Designing a minibinder against a BON domain-containing protein

The target, from a BON domain-containing protein of Paludibacterium denitrificans: MEAADVALAKQVKTALDQDPDLAKLNLLVTNKKGDITIDGTMTDDQQMVRTGEIAQNVPGVKNILNNMMMAK

The starting design, a minibinder of 88 residues: MPRVTEEEVVEALRTIRRIGEKKEPSDEDFENIFRIVLELAERLVSEGRKIIANVLYEQGKQLYEKFGLDKMPIVAGLLRKIKEIAFA

Computed backbone of the complex, before any changes:
Amino acid sequence: MEAADVALAKQVKTALDQDPDLAKLNLLVTNKKGDITIDGTMTDDQQMVRTGEIAQNVPGVKNILNNMMMAK
Amino acid sequence: MPRVTEEEVVEALRTIRRIGEKKEPSDEDFENIFRIVLELAERLVSEGRKIIANVLYEQGKQLYEKFGLDKMPIVAGLLRKIKEIAFA
Repeated sequence: MEAADVALAKQVKTALDQDPDLAKLNLLVTNKKGDITIDGTMTDDQQMVRTGEIAQNVPGVKNILNNMMMAK
Repeated sequence: MPRVTEEEVVEALRTIRRIGEKKEPSDEDFENIFRIVLELAERLVSEGRKIIANVLYEQGKQLYEKFGLDKMPIVAGLLRKIKEIAFA
């Protein structure tokens, strides 16, 4: 795993954590050459949309695979 | 044309979820939601918001796989076009 891949994943995670509603979800962010994968649970589909909005603004993100699942 | 609102995207996701919770969704349920997702994806990409189109595609794909919608040619064509647009 290249250092740049780790750095971008951390940058996305940091950006998500600045939103208090998303920070509490403790989302897992991984990256492979700009293809971001997000794993975790959510309580509202608005959180999924907001996650995408935030990731959109991080330089270097090419695509997102959003695997967030609705908590029971 | 006005930009796609957060509310429009959230409602599409909620509709995908509601259809996915049905025991036997109708063919019309599937055709309607995939047409909505395609329209939103086209607008989002034209606005430079490809990442949001990625989100819609993945949720549509999960619905597609859950109900084996490859047997519906119209829906299969819609999903393929959504993928082309969202990952262009």

The site comprised a target helix, running from about D45 to Q56, and a neighbouring strand, N63 to N66. Binder helix 1 laid V9, V10 and L13 against the target helix around M48 and V49, while binder R14 and R17 formed salt bridges with target D44 and D45. Binder helix 3 spanned both helix and strand, with its I51 nestled among target G52, Q56, V61, N63 and I64.

All structures and changes in binding described here came from computation, and none was measured.

Round 1. R17K with I51T, computed against the starting design, was strongly negative for binding. In helix 1, binder R17 had paired with target D45 and rested on M70, while binder I51 had filled the space between the target's helix and strand. The variant could not be placed reliably, so its contacts were unknown. A smaller, polar threonine plausibly suited that space poorly, but the lysine may also have contributed. Neither mutation was kept.

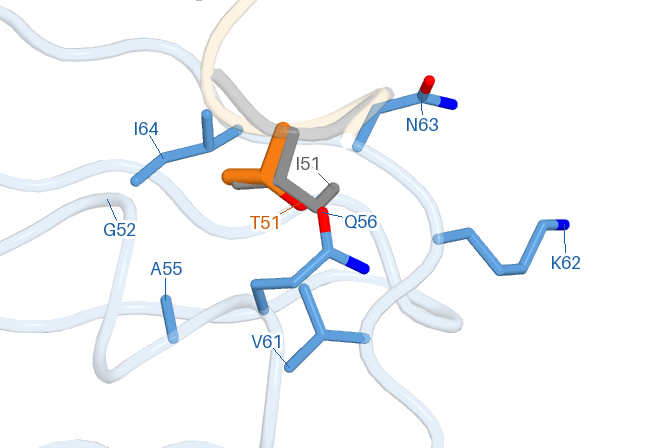
I51T near target G52, Q56, V61 and I64, with the variant laid onto the earlier design's pose, the old side chain gray, the new one orange and target residues blue. Each close-up shows one of several predicted models, with close polar atoms joined by dashes; the discussion ignores those that don't recur across predictions.

Round 2. With N54Y and V55I in helix 3, the complex was predicted to be much less stable. Binder N54 had hydrogen-bonded to the backbone of target I64; tyrosine lay against I64 and L65 without that bond. Binder K50 also lost its hydrogen bonds to the target, while position 55 still touched target M48. Weaker polar anchoring was a likely cause, and the pair was dropped.

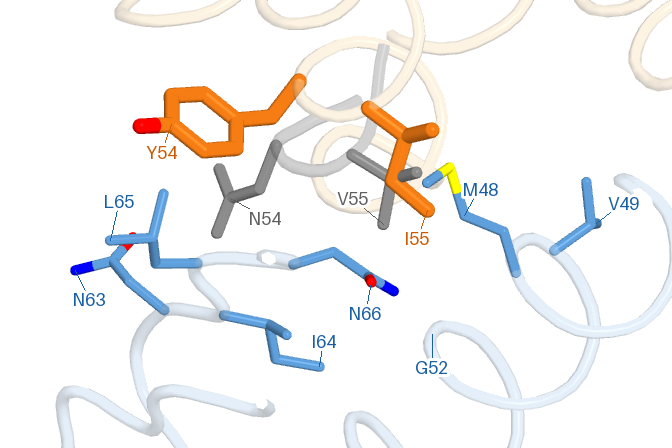
N54Y and V55I beside target M48, N63, I64 and L65.

Round 3. The N54Q variant was predicted to bind tighter than the starting design. Glutamine preserved the hydrogen bond to the backbone of target I64 and added one to target N63, which binder K50 gave up. The longer amide side chain apparently reached both partners on the strand. This became the best design so far.

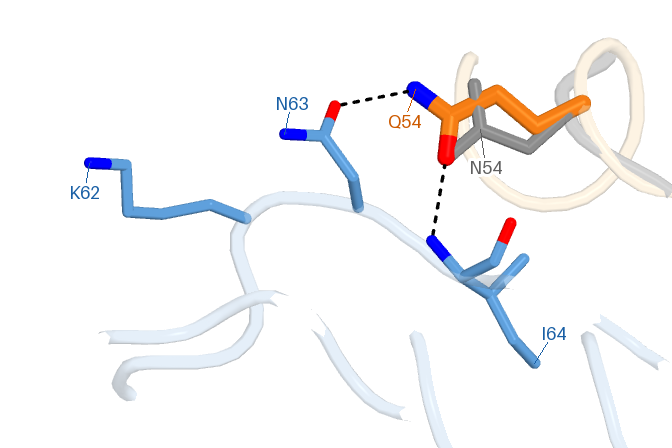
N54Q beside target K62, N63 and I64.

Round 4. For K50D with Q59F, both in helix 3, predicted binding deteriorated sharply. Binder K50 had bonded to the backbone of target K62, and binder Q59 had leaned on target M48. No trustworthy arrangement emerged for the variant, leaving it unclear whether the reversed charge, the bulky ring or both were responsible. Both were discarded.

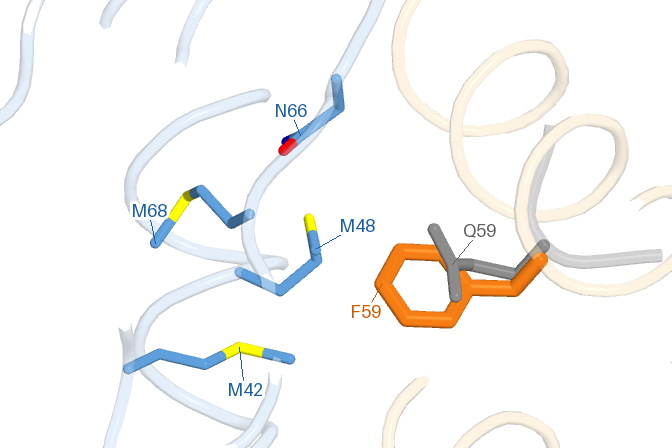
Q59F with target M42, M48, N66 and M68.

Round 5. I52V with Q54N: modelled binding held steady versus the best design so far, which stayed in place. In helix 3, valine kept contact with target E53 but left G52. Asparagine lost the hydrogen bond to target N63, binder K50 regained it, and the backbone of binder G48 bonded to target Q56. Since Q54N undid an earlier gain, the tie suggested that valine compensated.

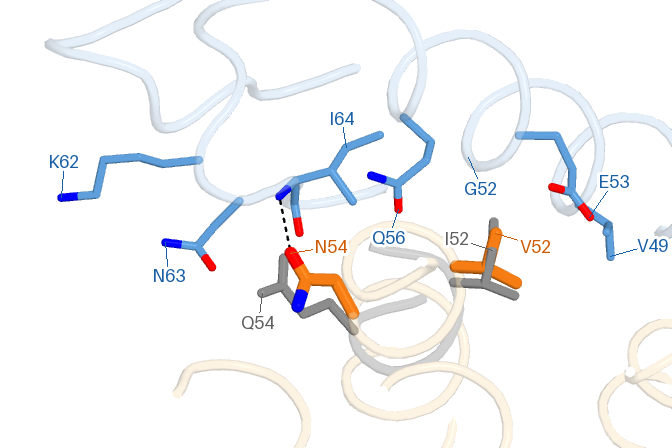
Q54N and I52V near target G52, E53, N63 and I64.

Round 6. The model's output for V10S with F87L was greatly impaired binding. Binder V10 had sat against target Q46 and V49, and binder F87, in helix 4, against target N63. Both replacements merely grazed the target, and binder R14 lost its salt bridge to target D44. The smaller side chains probably left the interface underfilled, and neither was retained.

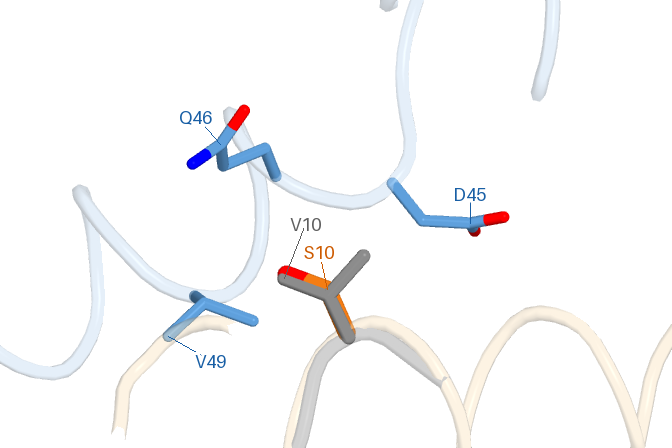
V10S facing target D45, Q46 and V49.

Round 7. E58N, computed against the best design so far, was flat for binding. This helix 3 position stayed against target L65, and asparagine added a hydrogen bond to the backbone of target N66. A new bond need not bring a net gain, because polar groups give up water to form it. The design was left unchanged.

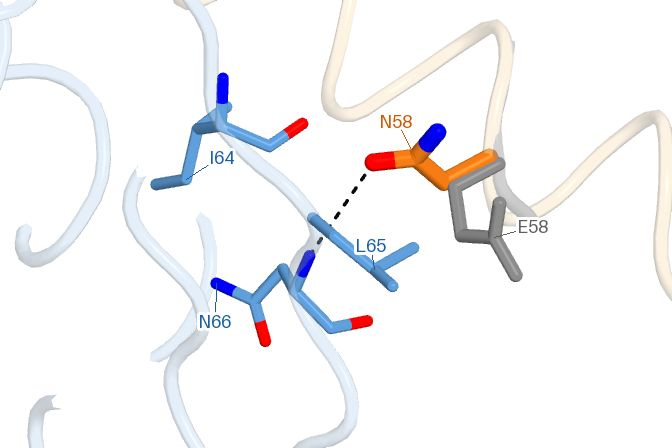
E58N alongside target I64, L65 and N66.

Round 8. Once the binder acquired R14K and V55L, the complex was expected to be far less stable. Lysine lost the arginine's salt bridge to target D44 and scarcely reached D45. Leucine still met target M48, but binder V10 shifted from target V49 toward D45. The lost charge pair or a poorer fit of leucine could have explained the decline, and both mutations were set aside.

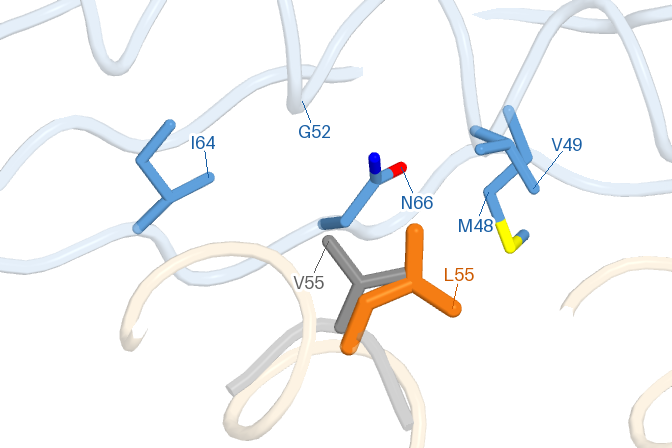
V55L near target M48, V49, G52 and I64.

Round 9. The variant carrying R17F and I51L was predicted to bind much more weakly. Phenylalanine touched target D45 but could not pair with its charge, and the contact with target M70 disappeared. Leucine remained well surrounded, and binder R14 picked up a salt bridge to target D45. Losing the arginine seemed a likely cost, though leucine's different shape may also have mattered. Neither was carried forward.

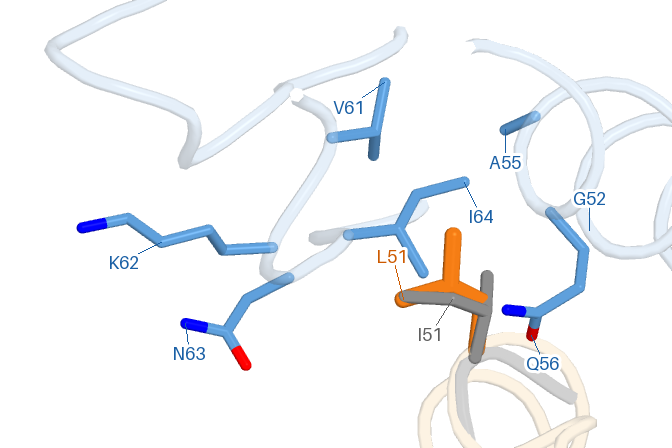
I51L among target A55, Q56, V61, N63 and I64.

Round 10. For I51V with E58R, computed binding deteriorated steeply. The shorter valine no longer reached target N63, while arginine stayed on target L65 and bonded to the backbone of I64. Binder K50 and Q54 lost their hydrogen bonds to target K62 and N63, respectively, and binder L13 left target M48. These scattered losses suggested a shift in how the binder sat, and the pair was rejected.

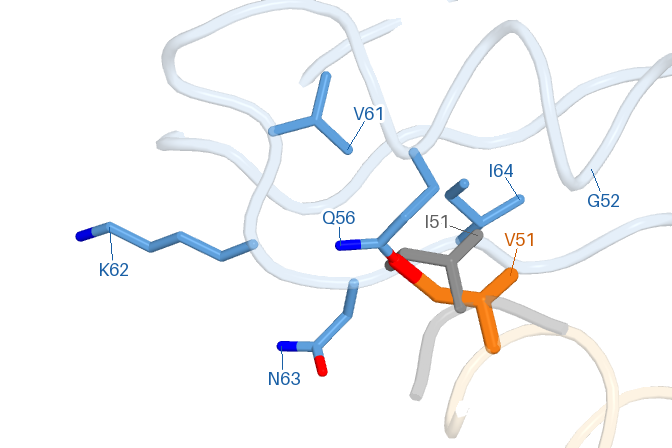
I51V among target G52, Q56, N63 and I64.

Round 11. E58P: predicted binding deteriorated versus the best design so far. Glutamate had rested on target L65, whereas proline only brushed L65 and N66, and binder K50 lost its bond to target K62. Proline lacks the backbone hydrogen that helical bonding needs, so it may have distorted helix 3. It was not kept.

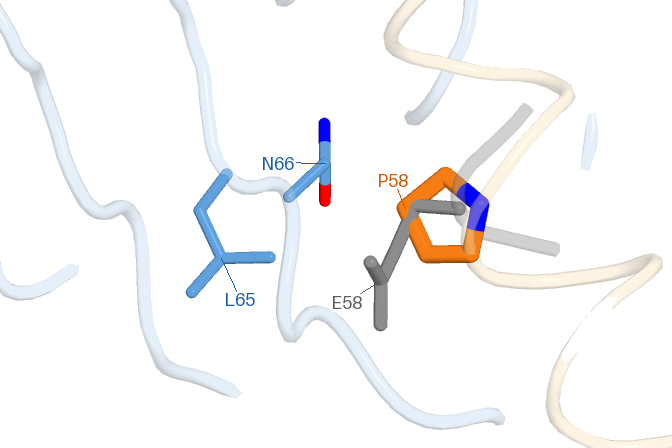
E58P next to target L65 and N66.

Round 12. For Q62F, the model indicated impaired binding. Neither glutamine nor phenylalanine at this helix 3 position made a lasting contact with the target, so the contacts did not explain the result. Glutamine stayed.

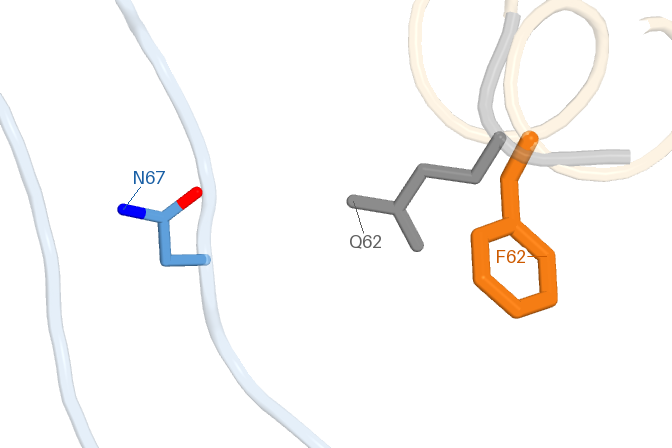
Q62F with target N67.

Round 13. Q59I was computed to be strongly negative for binding. Isoleucine touched target M48 as glutamine had, but binder L13 lost contact with that methionine, and binder R14 no longer lay against target D45, although binder R17 now did. A branched side chain in helix 3 may therefore have disturbed the seating of helix 1. The mutation was dropped.

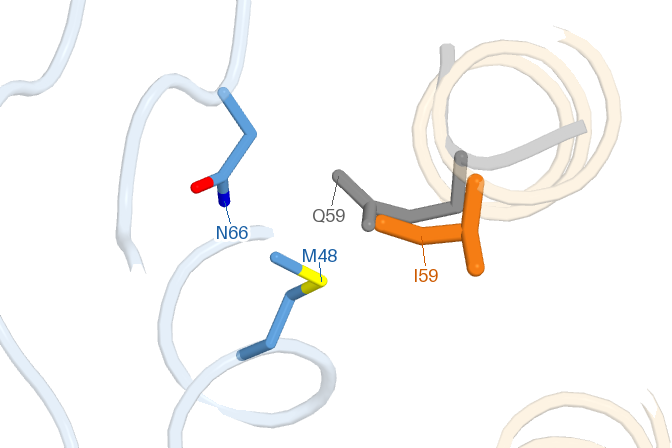
Q59I beside target M48 and N66.

Round 14. With I51H and Q54Y, the modelled complex was much less stable. Histidine made hydrogen bonds to target E53 and Q56 but lost contact with N63. Tyrosine gave up glutamine's bonds to target N63 and I64 and hardly met the strand. Binder L13, R14 and K50 lost contacts too. The new polar bonds evidently could not offset these losses, and neither mutation survived.

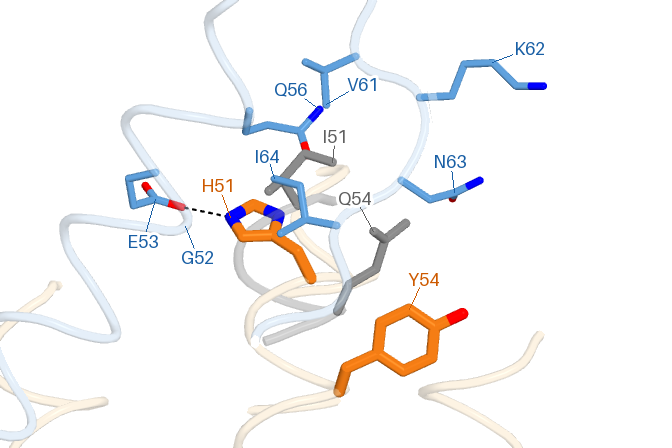
I51H and Q54Y near target E53, Q56, N63 and I64.

Round 15. The G48A variant and the best design so far were predicted to bind about equally. This binder loop position only skimmed target Q56 with either residue, so the added methyl group seemed to have little to act on. Glycine was retained.

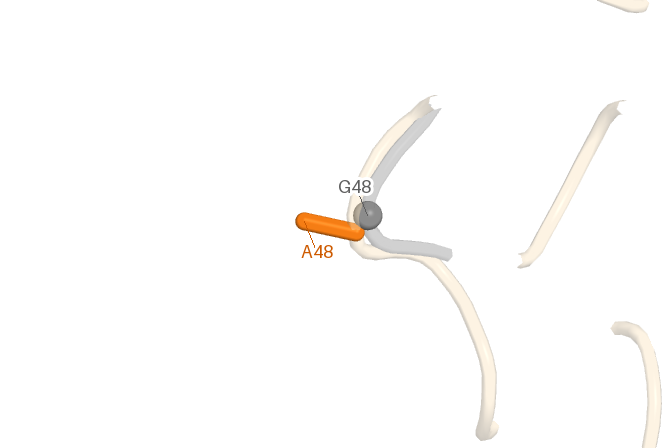
G48A, with no target residue close enough to be drawn.

Round 16. For E6R with E58N, predicted binding improved. In helix 1, binder E6 had bonded to target Q46 but sat near the similarly charged E53. Arginine formed a salt bridge with target E53 and lay against V49, despite the nearby positive charge of target R50. Binder N58 and Q59 both bonded to the backbone of target N66. Because E58N alone had been flat, the charge reversal probably supplied the gain, alone or in concert with it. Both mutations entered the best design so far.

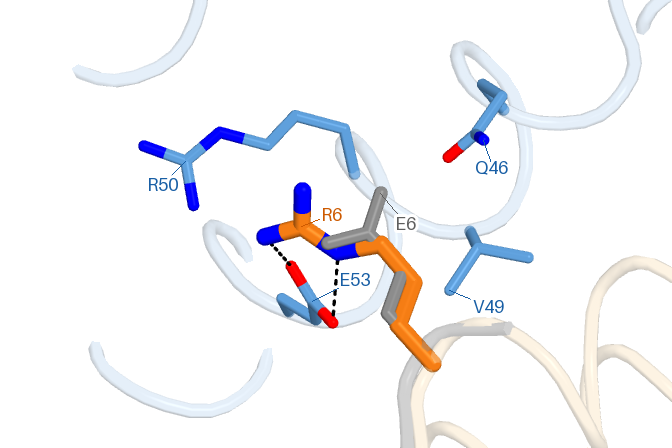
E6R facing target Q46, V49, R50 and E53.

Round 17. R6H with R14N: computed binding fell far below that of the best design so far. Histidine replaced the salt bridge to target E53 with a hydrogen bond. Position 14 lost its salt bridge to target D44 and made only a backbone hydrogen bond to D45. Largely neutral residues appeared to be poor partners for these acidic groups, though their separate costs were unknown. Both arginines stayed.

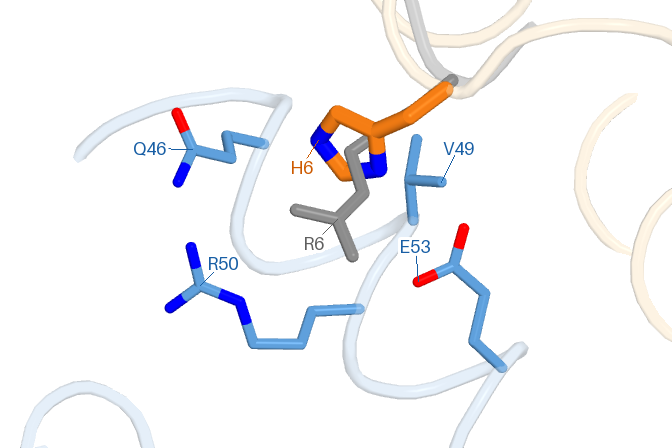
R6H facing target Q46, V49, R50 and E53.

Round 18. The prediction for Q54Y with Q62L was severely impaired binding. Binder Q54 had bonded to target N63 and I64, whereas binder Q62 had only brushed target N66 and N67. The variant had no dependable placement and was discarded. Every variant with tyrosine at position 54 had fared badly, which cast suspicion on the ring, although it was never tested alone.

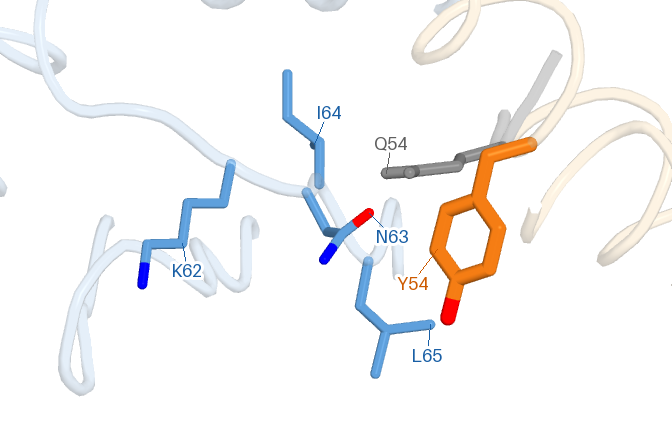
Q54Y with target K62, N63, I64 and L65.

Round 19. I52V with K61E, computed against the best design so far, was positive for binding. Valine again kept target E53 and released G52, and the backbone of binder G48 again bonded to target Q56. Binder R6 also settled against target R50. Position 61, in helix 3, had no persistent target contact before or after. The echo of round 5 suggested a benefit from valine, but a longer-range effect of the charge reversal remained possible. Both mutations were kept.

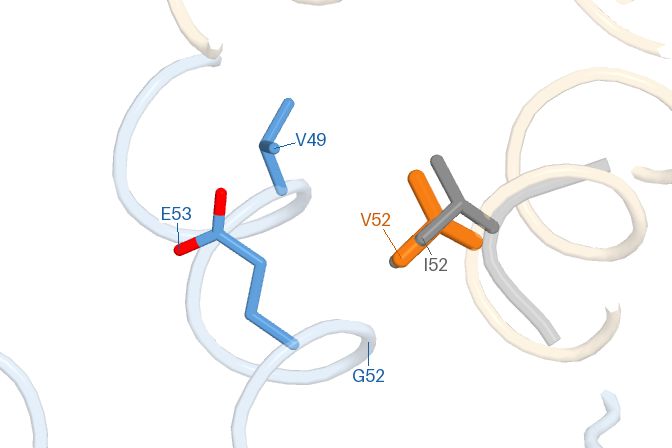
I52V beside target V49, G52 and E53.

The best design overall came from round 19 and carried E6R, I52V, N54Q, E58N and K61E. It was predicted to bind far better than the starting design, and its interface was modelled with confidence.

Its sequence: MPRVTREEVVEALRTIRRIGEKKEPSDEDFENIFRIVLELAERLVSEGRKIVAQVLYNQGEQLYEKFGLDKMPIVAGLLRKIKEIAFA

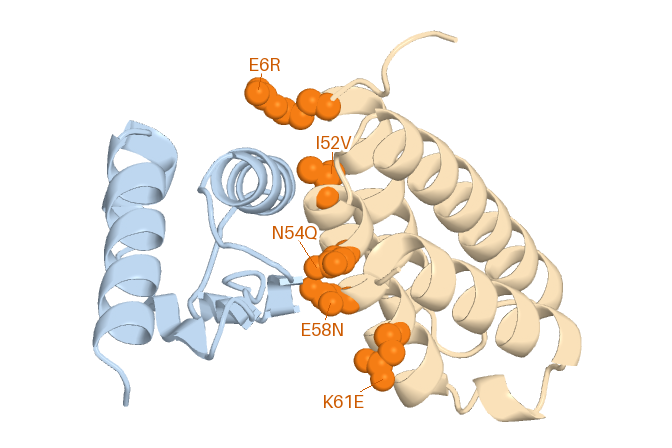
The whole final complex, with the target pale blue, the binder pale orange and the side chains that differ from the start as orange spheres.

Against this target, the predictions favored a helix 1 that matched acidic groups with arginine: binder R6 for target E53, binder R14 for target D44, and binder R17 for target D45. Among these charges, nonpolar binder V9, V10 and L13, joined by V55 from helix 3, covered the patch around target M48 and V49.

On binder helix 3, they favored isoleucine at 51 between the target's helix and strand, and probably the smaller valine at 52. The strand's exposed backbone suited hydrogen-bonding partners, with the clearest evidence for glutamine at binder position 54. Binder K50 and N58 also bonded there, although N58 brought no gain by itself, and binder F87 rested on target N63.

The predictions argued directly against proline at binder position 58, isoleucine at 59 and phenylalanine at 62. Less certainly, because the mutations came in pairs, they disfavored tyrosine at 54, larger side chains at 55, smaller ones at 10 and 87, and replacing I51 or the interface arginines.